Fitting a helical minibinder to an ArsR-type domain

A binder for this site must satisfy two kinds of chemistry at once: a helix with exposed hydrophobic side chains, and neighboring loops that mix an aromatic ring with acidic and basic groups. The target is an HTH arsR-type domain-containing protein from Halobacteria. All structures and effects described here are model predictions, plausible but untested by experiment.

Target sequence: MATTQAPDEEAYADGTPIVELLGDSARVKLLSVFAGKRSREFTISELAENAGISRKSVYNHVDELVEFGVAQPIEAGSGTRYRTAETAVAQKLFELDGVTLQRLVE

Starting binder, a 64-residue minibinder: MSSEFVERVIEKFKTNPQFRRILKSRIRDVKGDSEEFISYLKDFFPGYSDDDLEELFERILEED

Computed backbone of the complex, before any changes:
Amino acid sequence: MATTQAPDEEAYADGTPIVELLGDSARVKLLSVFAGKRSREFTISELAENAGISRKSVYNHVDELVEFGVAQPIEAGSGTRYRTAETAVAQKLFELDGVTLQRLVE
Amino acid sequence: MSSEFVERVIEKFKTNPQFRRILKSRIRDVKGDSEEFISYLKDFFPGYSDDDLEELFERILEED
């Protein structure tokens, strides 16, 4: 899969403050998507696109994020989607994302 | 007089490609619905008034 998105577009997670703070890894990029986009539901492919990682990487990491309370699966008739969980862990990650973005504009 | 917060966010939007990409991605997700974007901005910048956030949304649309 040579390119999953246009060459001139970077993924949402590339260079977010969370990734710069915690590390440039597939897991942190995926975490950054859930921290910043709490109101979306995602397929595996949409997570890969937003995180800027392969679908295999999403599959490798998404269950861990569910176990820690960052993400939650949503059952649809045709497959599983994911959204940000409604847990204290997810709330704190969302708040961290917000304050790190605020710091960029201060 | 515009909030200093709004002016700083607009300045960052104009000068920081990563920050601009983040906000544009959110605008794209809500397909121009101001209420959804304002809800998103409240999540991003808790503690700011709805008036400030609506002004920010309008300013971002004007800049690009």
């Amino acid at each position: 899969m040579a390119t999953t998105q246009a060459p001139d577009e970077e993924a949402y997670a590339d260079g977010t403050p969370i990734v710069e703070l915690l590390g440039d890894s597939a897991r942190v990029k995926l975490l950054s998507v859930f921290a910043g986009k709490r109101s979306r539901e995602f397929t595996i492919s949409e997570l890969a696109e937003n995180a800027g990682i392969s679908r295999k990487s999403v599959y490798n990491h998404v269950d861990e994020l569910v176990e820690f309370g960052v993400a939650q699966p949503i059952e649809a008739g045709s497959g599983t989607r994911y959204r940000t969980a409604e847990t204290a862990v997810a709330q704190k990650l969302f708040e961290l994302d917000g304050v790190t973005l605020q710091r960029l504009v201060e | 007089m515009s909030s200093e917060f709004v002016e700083r966010v607009i300045e960052k939007f104009k000068t920081n490609p990563q920050f601009r990409r983040i906000l544009k991605s959110r605008i794209r997700d809500v397909k121009g619905d101001s209420e959804e974007f304002i809800s998103y901005l409240k999540d991003f910048f808790p503690g700011y008034s709805d008036d400030d956030l609506e002004e920010l949304f309008e300013r971002i649309l004007e800049e690009d």

Each variant makes replacements in the binder and is compared with the template, the best design so far.

The first variant combines K12A and F44I. In helix 1, K12 rests on the target's L104 and hydrogen-bonds to its backbone; in helix 3, F44 lies against target D97 and L101. The predicted effect on target engagement is an improvement, so this becomes the template. A12 meets target V105, while I44 contacts G98 and L101 and makes a backbone hydrogen bond to Q102. Smaller side chains may seat better against this helix, but the pair alone cannot show which matters.

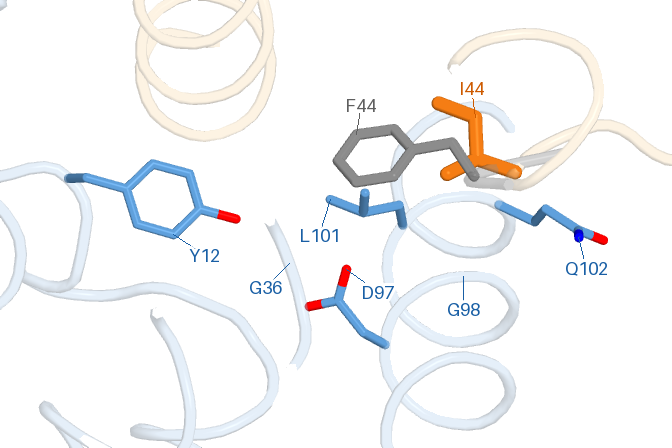
F44I near target G98, L101 and Q102, with the old side chain gray, the new one orange and target residues blue. The close-ups each come from a single predicted structure, whose polar contacts are dashed; the text goes by what most predictions agree on, which may be fewer bonds.

I22T alters a helix 2 residue nestled among the target's Y12, T16 and L101. Once it is made, the modeled interaction is undermined. Threonine keeps Y12 and L101 but loses T16, and its hydroxyl probably suits these largely nonpolar surroundings poorly.

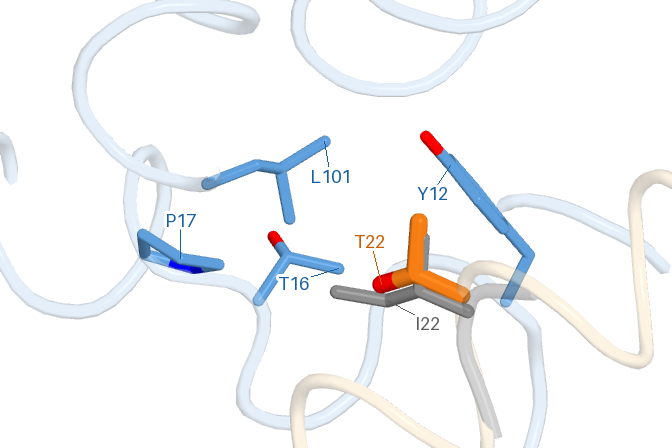
I22T with target Y12, T16 and L101.

F45S replaces a loop phenylalanine lying against target Q102 and V105. Under this replacement, predicted affinity goes down. Serine hydrogen-bonds to Q102 but no longer reaches V105, suggesting that a polar bond cannot make up for the ring's hydrophobic cover.

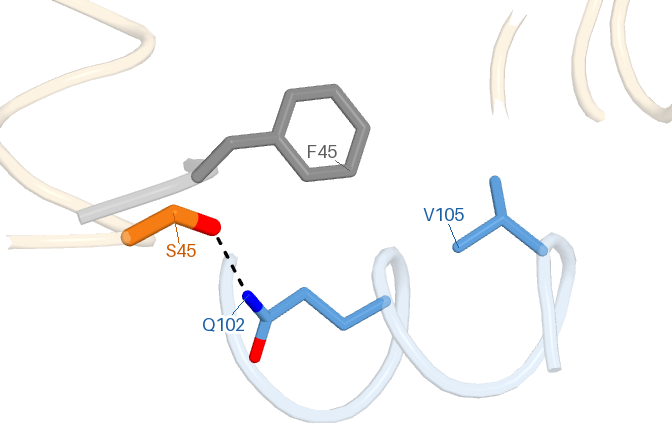
F45S with target Q102 and V105.

R8I and S25V come together. R8, in helix 1, grazes target V105; S25, in helix 2, sits against target Y12 and hydrogen-bonds to K37. Modeling suggests a large loss of affinity, and no reliable pose emerges. Valine cannot supply serine's hydrogen bond, although either replacement could be responsible.

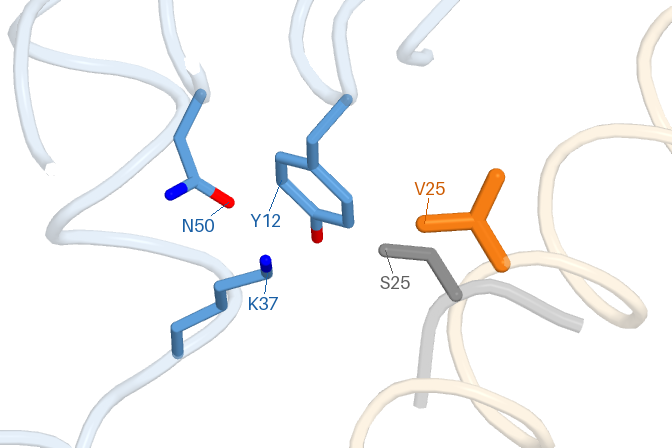
S25V with target Y12, K37 and N50.

D29S changes the helix 2 aspartate that forms salt bridges with the target's K37 and R40. Taken alone, this variant is predicted to bind far less tightly than the template. Its placement is uncertain, plausibly because nothing remains at this position to pair with those positive charges.

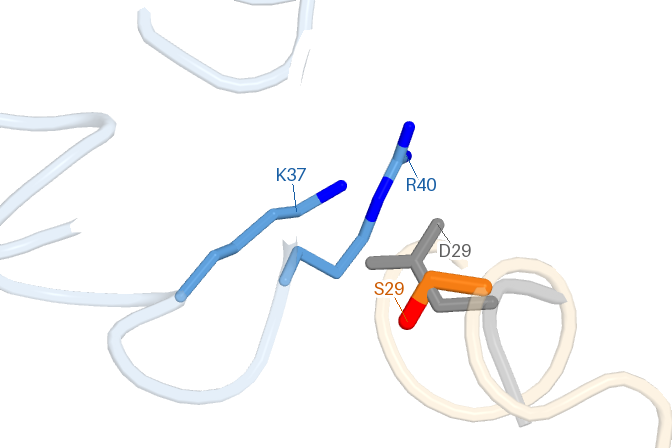
D29S laid onto the earlier design's pose, with target K37 and R40.

R8S shortens the arginine that brushes target V105. On its own, it appears neutral for predicted binding, and the template stays. Serine touches V105 just as lightly. Arginine thus seems dispensable here, which shifts suspicion in the earlier pair toward S25V without clearing R8I.

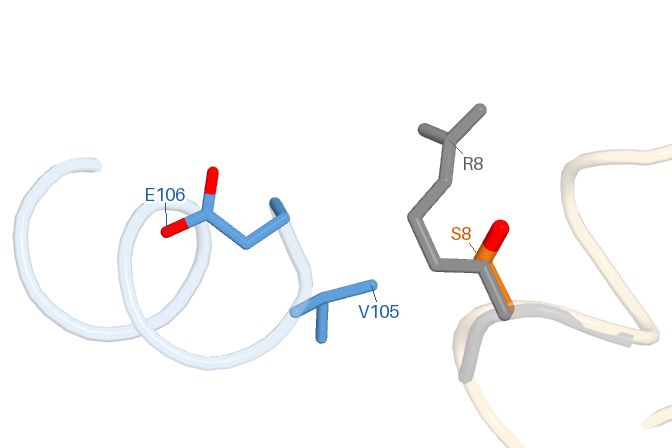
R8S with target V105 and E106.

A12W and S25W replace the alanine on target V105 and the serine beside target Y12 and K37. The computed effect on engagement is a large reduction, with no dependable pose. Two bulky rings may crowd the interface, but their contributions cannot be separated.

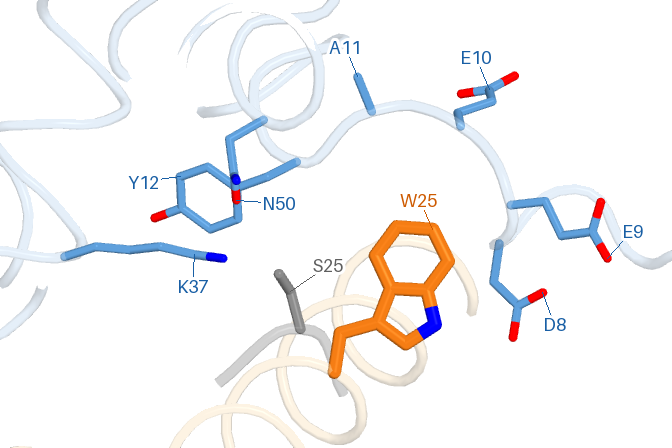
S25W laid onto the earlier design's pose, with target Y12, K37 and N50.

Q18N trims a helix 2 glutamine that contacts target P17 and L104 and hydrogen-bonds to E20 and the G15 backbone. With this replacement, the predicted interaction is preserved, and the template is unchanged. Asparagine trades the P17 and L104 contacts for G15 but keeps both hydrogen bonds, so the amide may matter more than its reach.

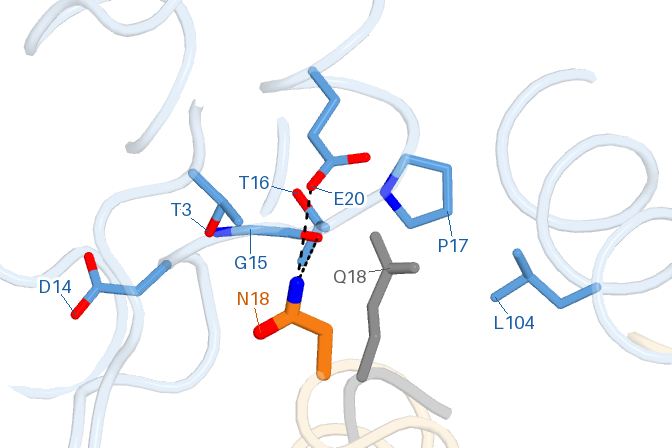
Q18N with target G15, P17, E20 and L104.

D29N swaps the aspartate paired with target K37 and R40 for a neutral residue of similar shape. Predicted affinity goes down. The binder shifts, N29 settles against target Y12, and the binder's Q18 and R21 lose hydrogen bonds. Together with D29S, this suggests that the negative charge holds the pose.

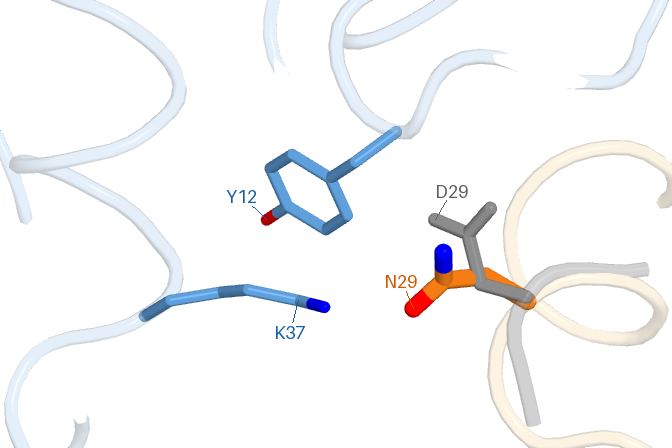
D29N with target Y12 and K37, the old binder laid onto the new pose.

I44F restores the original ring in place of the isoleucine touching target G98, L101 and Q102. Modeling suggests that the binder retains its affinity; the template keeps I44. Phenylalanine finds alternative packing on target F94, D97 and G98. Since undoing F44I costs little, K12A probably supplied much of the first gain.

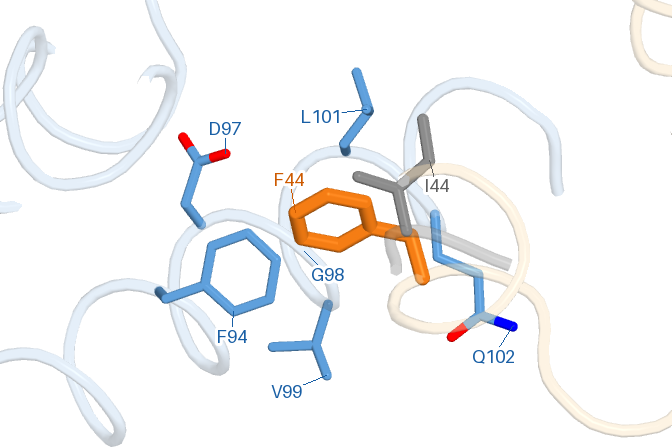
I44F with target F94, D97, G98 and L101.

V9F enlarges a helix 1 residue resting on target V105. This variant may well bind as tightly as the template, according to the model, and is not adopted. The ring still meets V105, but the binder's A12 loses that contact, so the extra bulk seems only to redistribute packing.

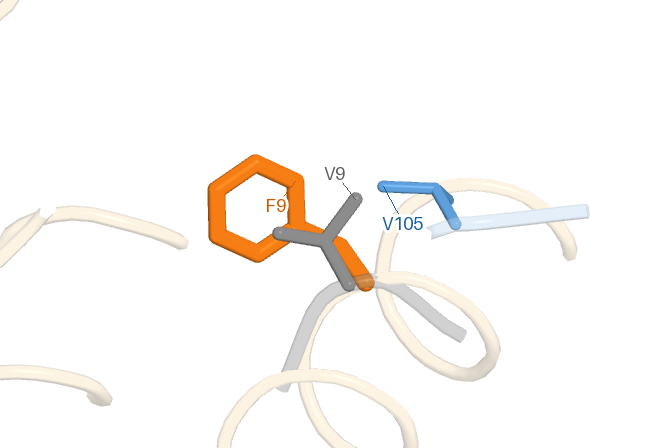
V9F with target V105.

I44V removes a carbon from the isoleucine beside target G98, L101 and Q102. Taken on its own, it appears neutral for computed binding, so I44 remains. Valine loses G98 but retains L101 and the backbone hydrogen bond to Q102. This position seems to accept hydrophobic groups of several sizes.

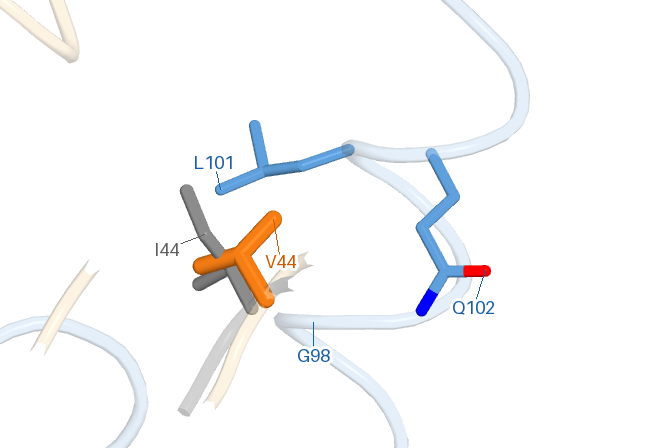
I44V with target G98, L101 and Q102.

S39R changes a helix 3 serine with no consistent target contact. Predicted engagement improves, and this becomes the template. Arginine only skims the target's own S39, which hardly explains the gain. The effect may be indirect: the binder's R21 adds hydrogen bonds to the backbone of target A11 and Y12, and its R26 adds one to Y12.

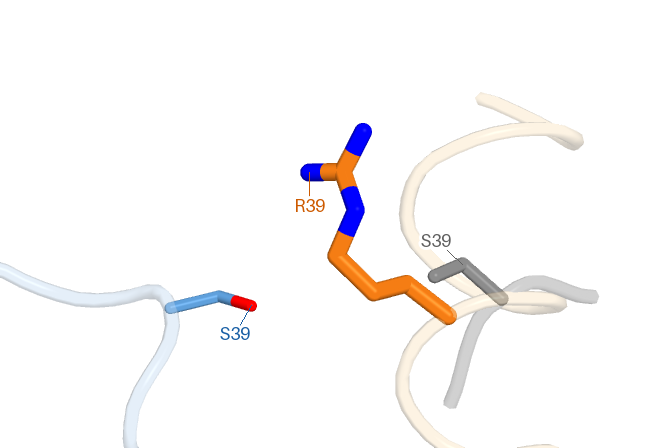
The binder's S39R beside the target's S39.

S25E puts an acid in place of the serine contacting target Y12 and K37. Once it is made, the modeled interaction is severely undermined. Glutamate forms a salt bridge with K37 but gives up Y12. In helix 3, the binder's Y40 leaves target K37 and S39, and its D43 loses a salt bridge to target R38. As valine and tryptophan also featured in large predicted losses, this spot probably has room only for something small.

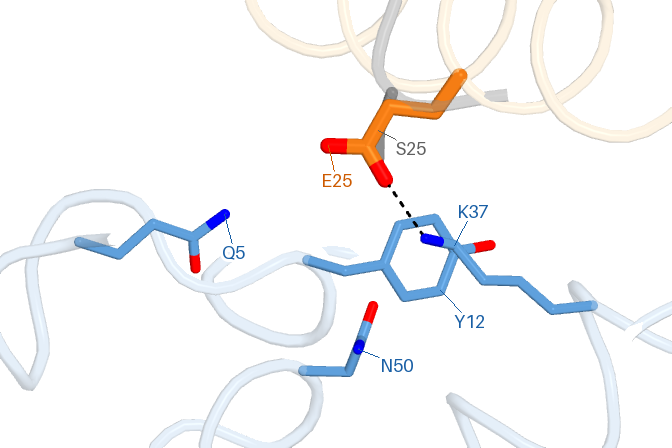
S25E with target Y12, K37 and N50.

R26M replaces a helix 2 arginine that hydrogen-bonds to target Y12 and the G36 backbone, rests on G36 and forms a salt bridge with D97. Under this replacement, predicted affinity rises sharply, making it the template. Methionine simply packs against Y12. A flexible nonpolar chain likely suits that ring and avoids the cost of stripping water from a charge, which arginine's polar bonds may not have repaid.

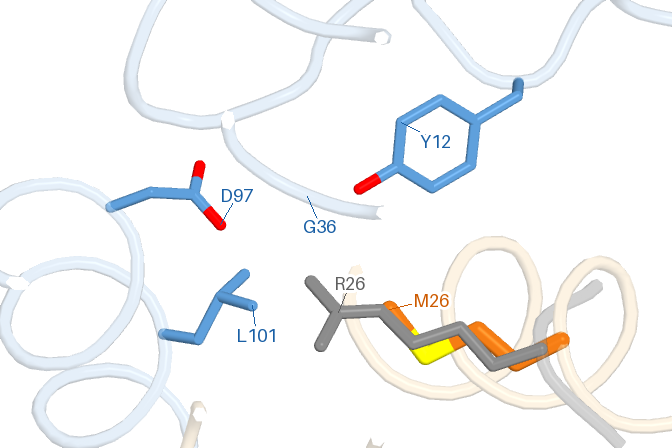
R26M with target Y12, G36, D97 and L101.

I38V and D43Y both lie in helix 3. I38 has no regular target contact, while D43 packs against target R38 and pairs with its charge. Modeling suggests that the binder loses much of its affinity. V38 stays out of contact; Y43 touches target R38 and F94 but cannot form the salt bridge, and the binder's Y40 leaves target K37. The missing charge is a plausible cause, though I38V could also disturb the binder's own packing.

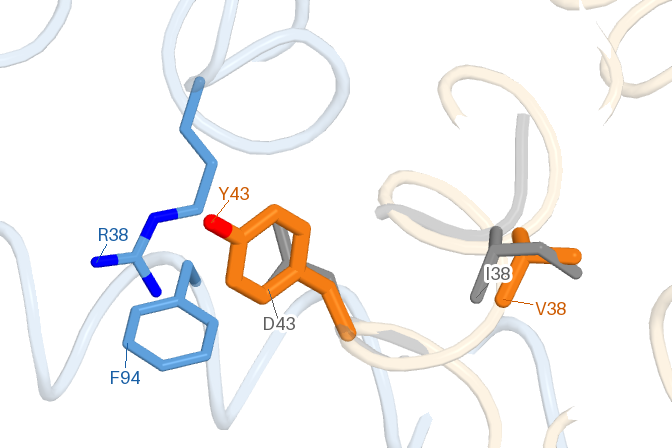
D43Y and I38V, with target R38 and F94.

The best design carries K12A, R26M, S39R and F44I. It is predicted to bind far better than the starting binder, with a confidently modeled interface.

Final binder: MSSEFVERVIEAFKTNPQFRRILKSMIRDVKGDSEEFIRYLKDIFPGYSDDDLEELFERILEED

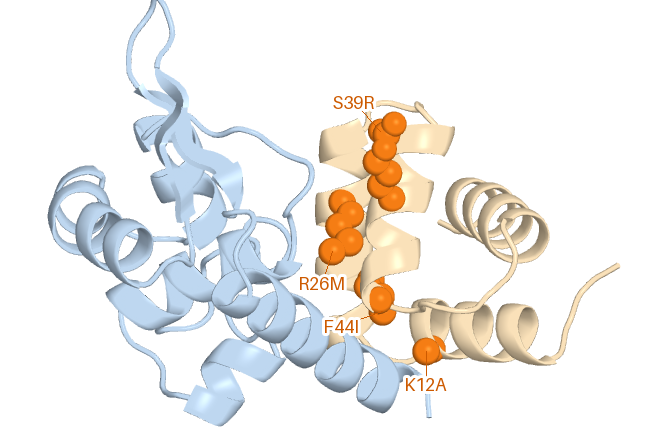
The final complex, target pale blue and binder pale orange, with side chains that differ from the start as orange spheres.

The predictions favor hydrophobic cover of the target's Y12, L101 and V105, supplied especially by the binder's I22, M26 and F45. Beside this, they favor an acid at binder position 29 for target K37 and R40, a small hydrogen-bonding serine at 25, and probably an acid at 43 for target R38. Alanine at 12 and arginine at 39 are also favored, for less clear reasons. There is latitude elsewhere: position 8 accepts serine, 18 takes either amide, and 9 and 44 tolerate different hydrophobic sizes. The changes to avoid, in these models, are small polar residues at 22 or 45, a return to arginine at 26, added bulk at 25, and loss of the charge at 29.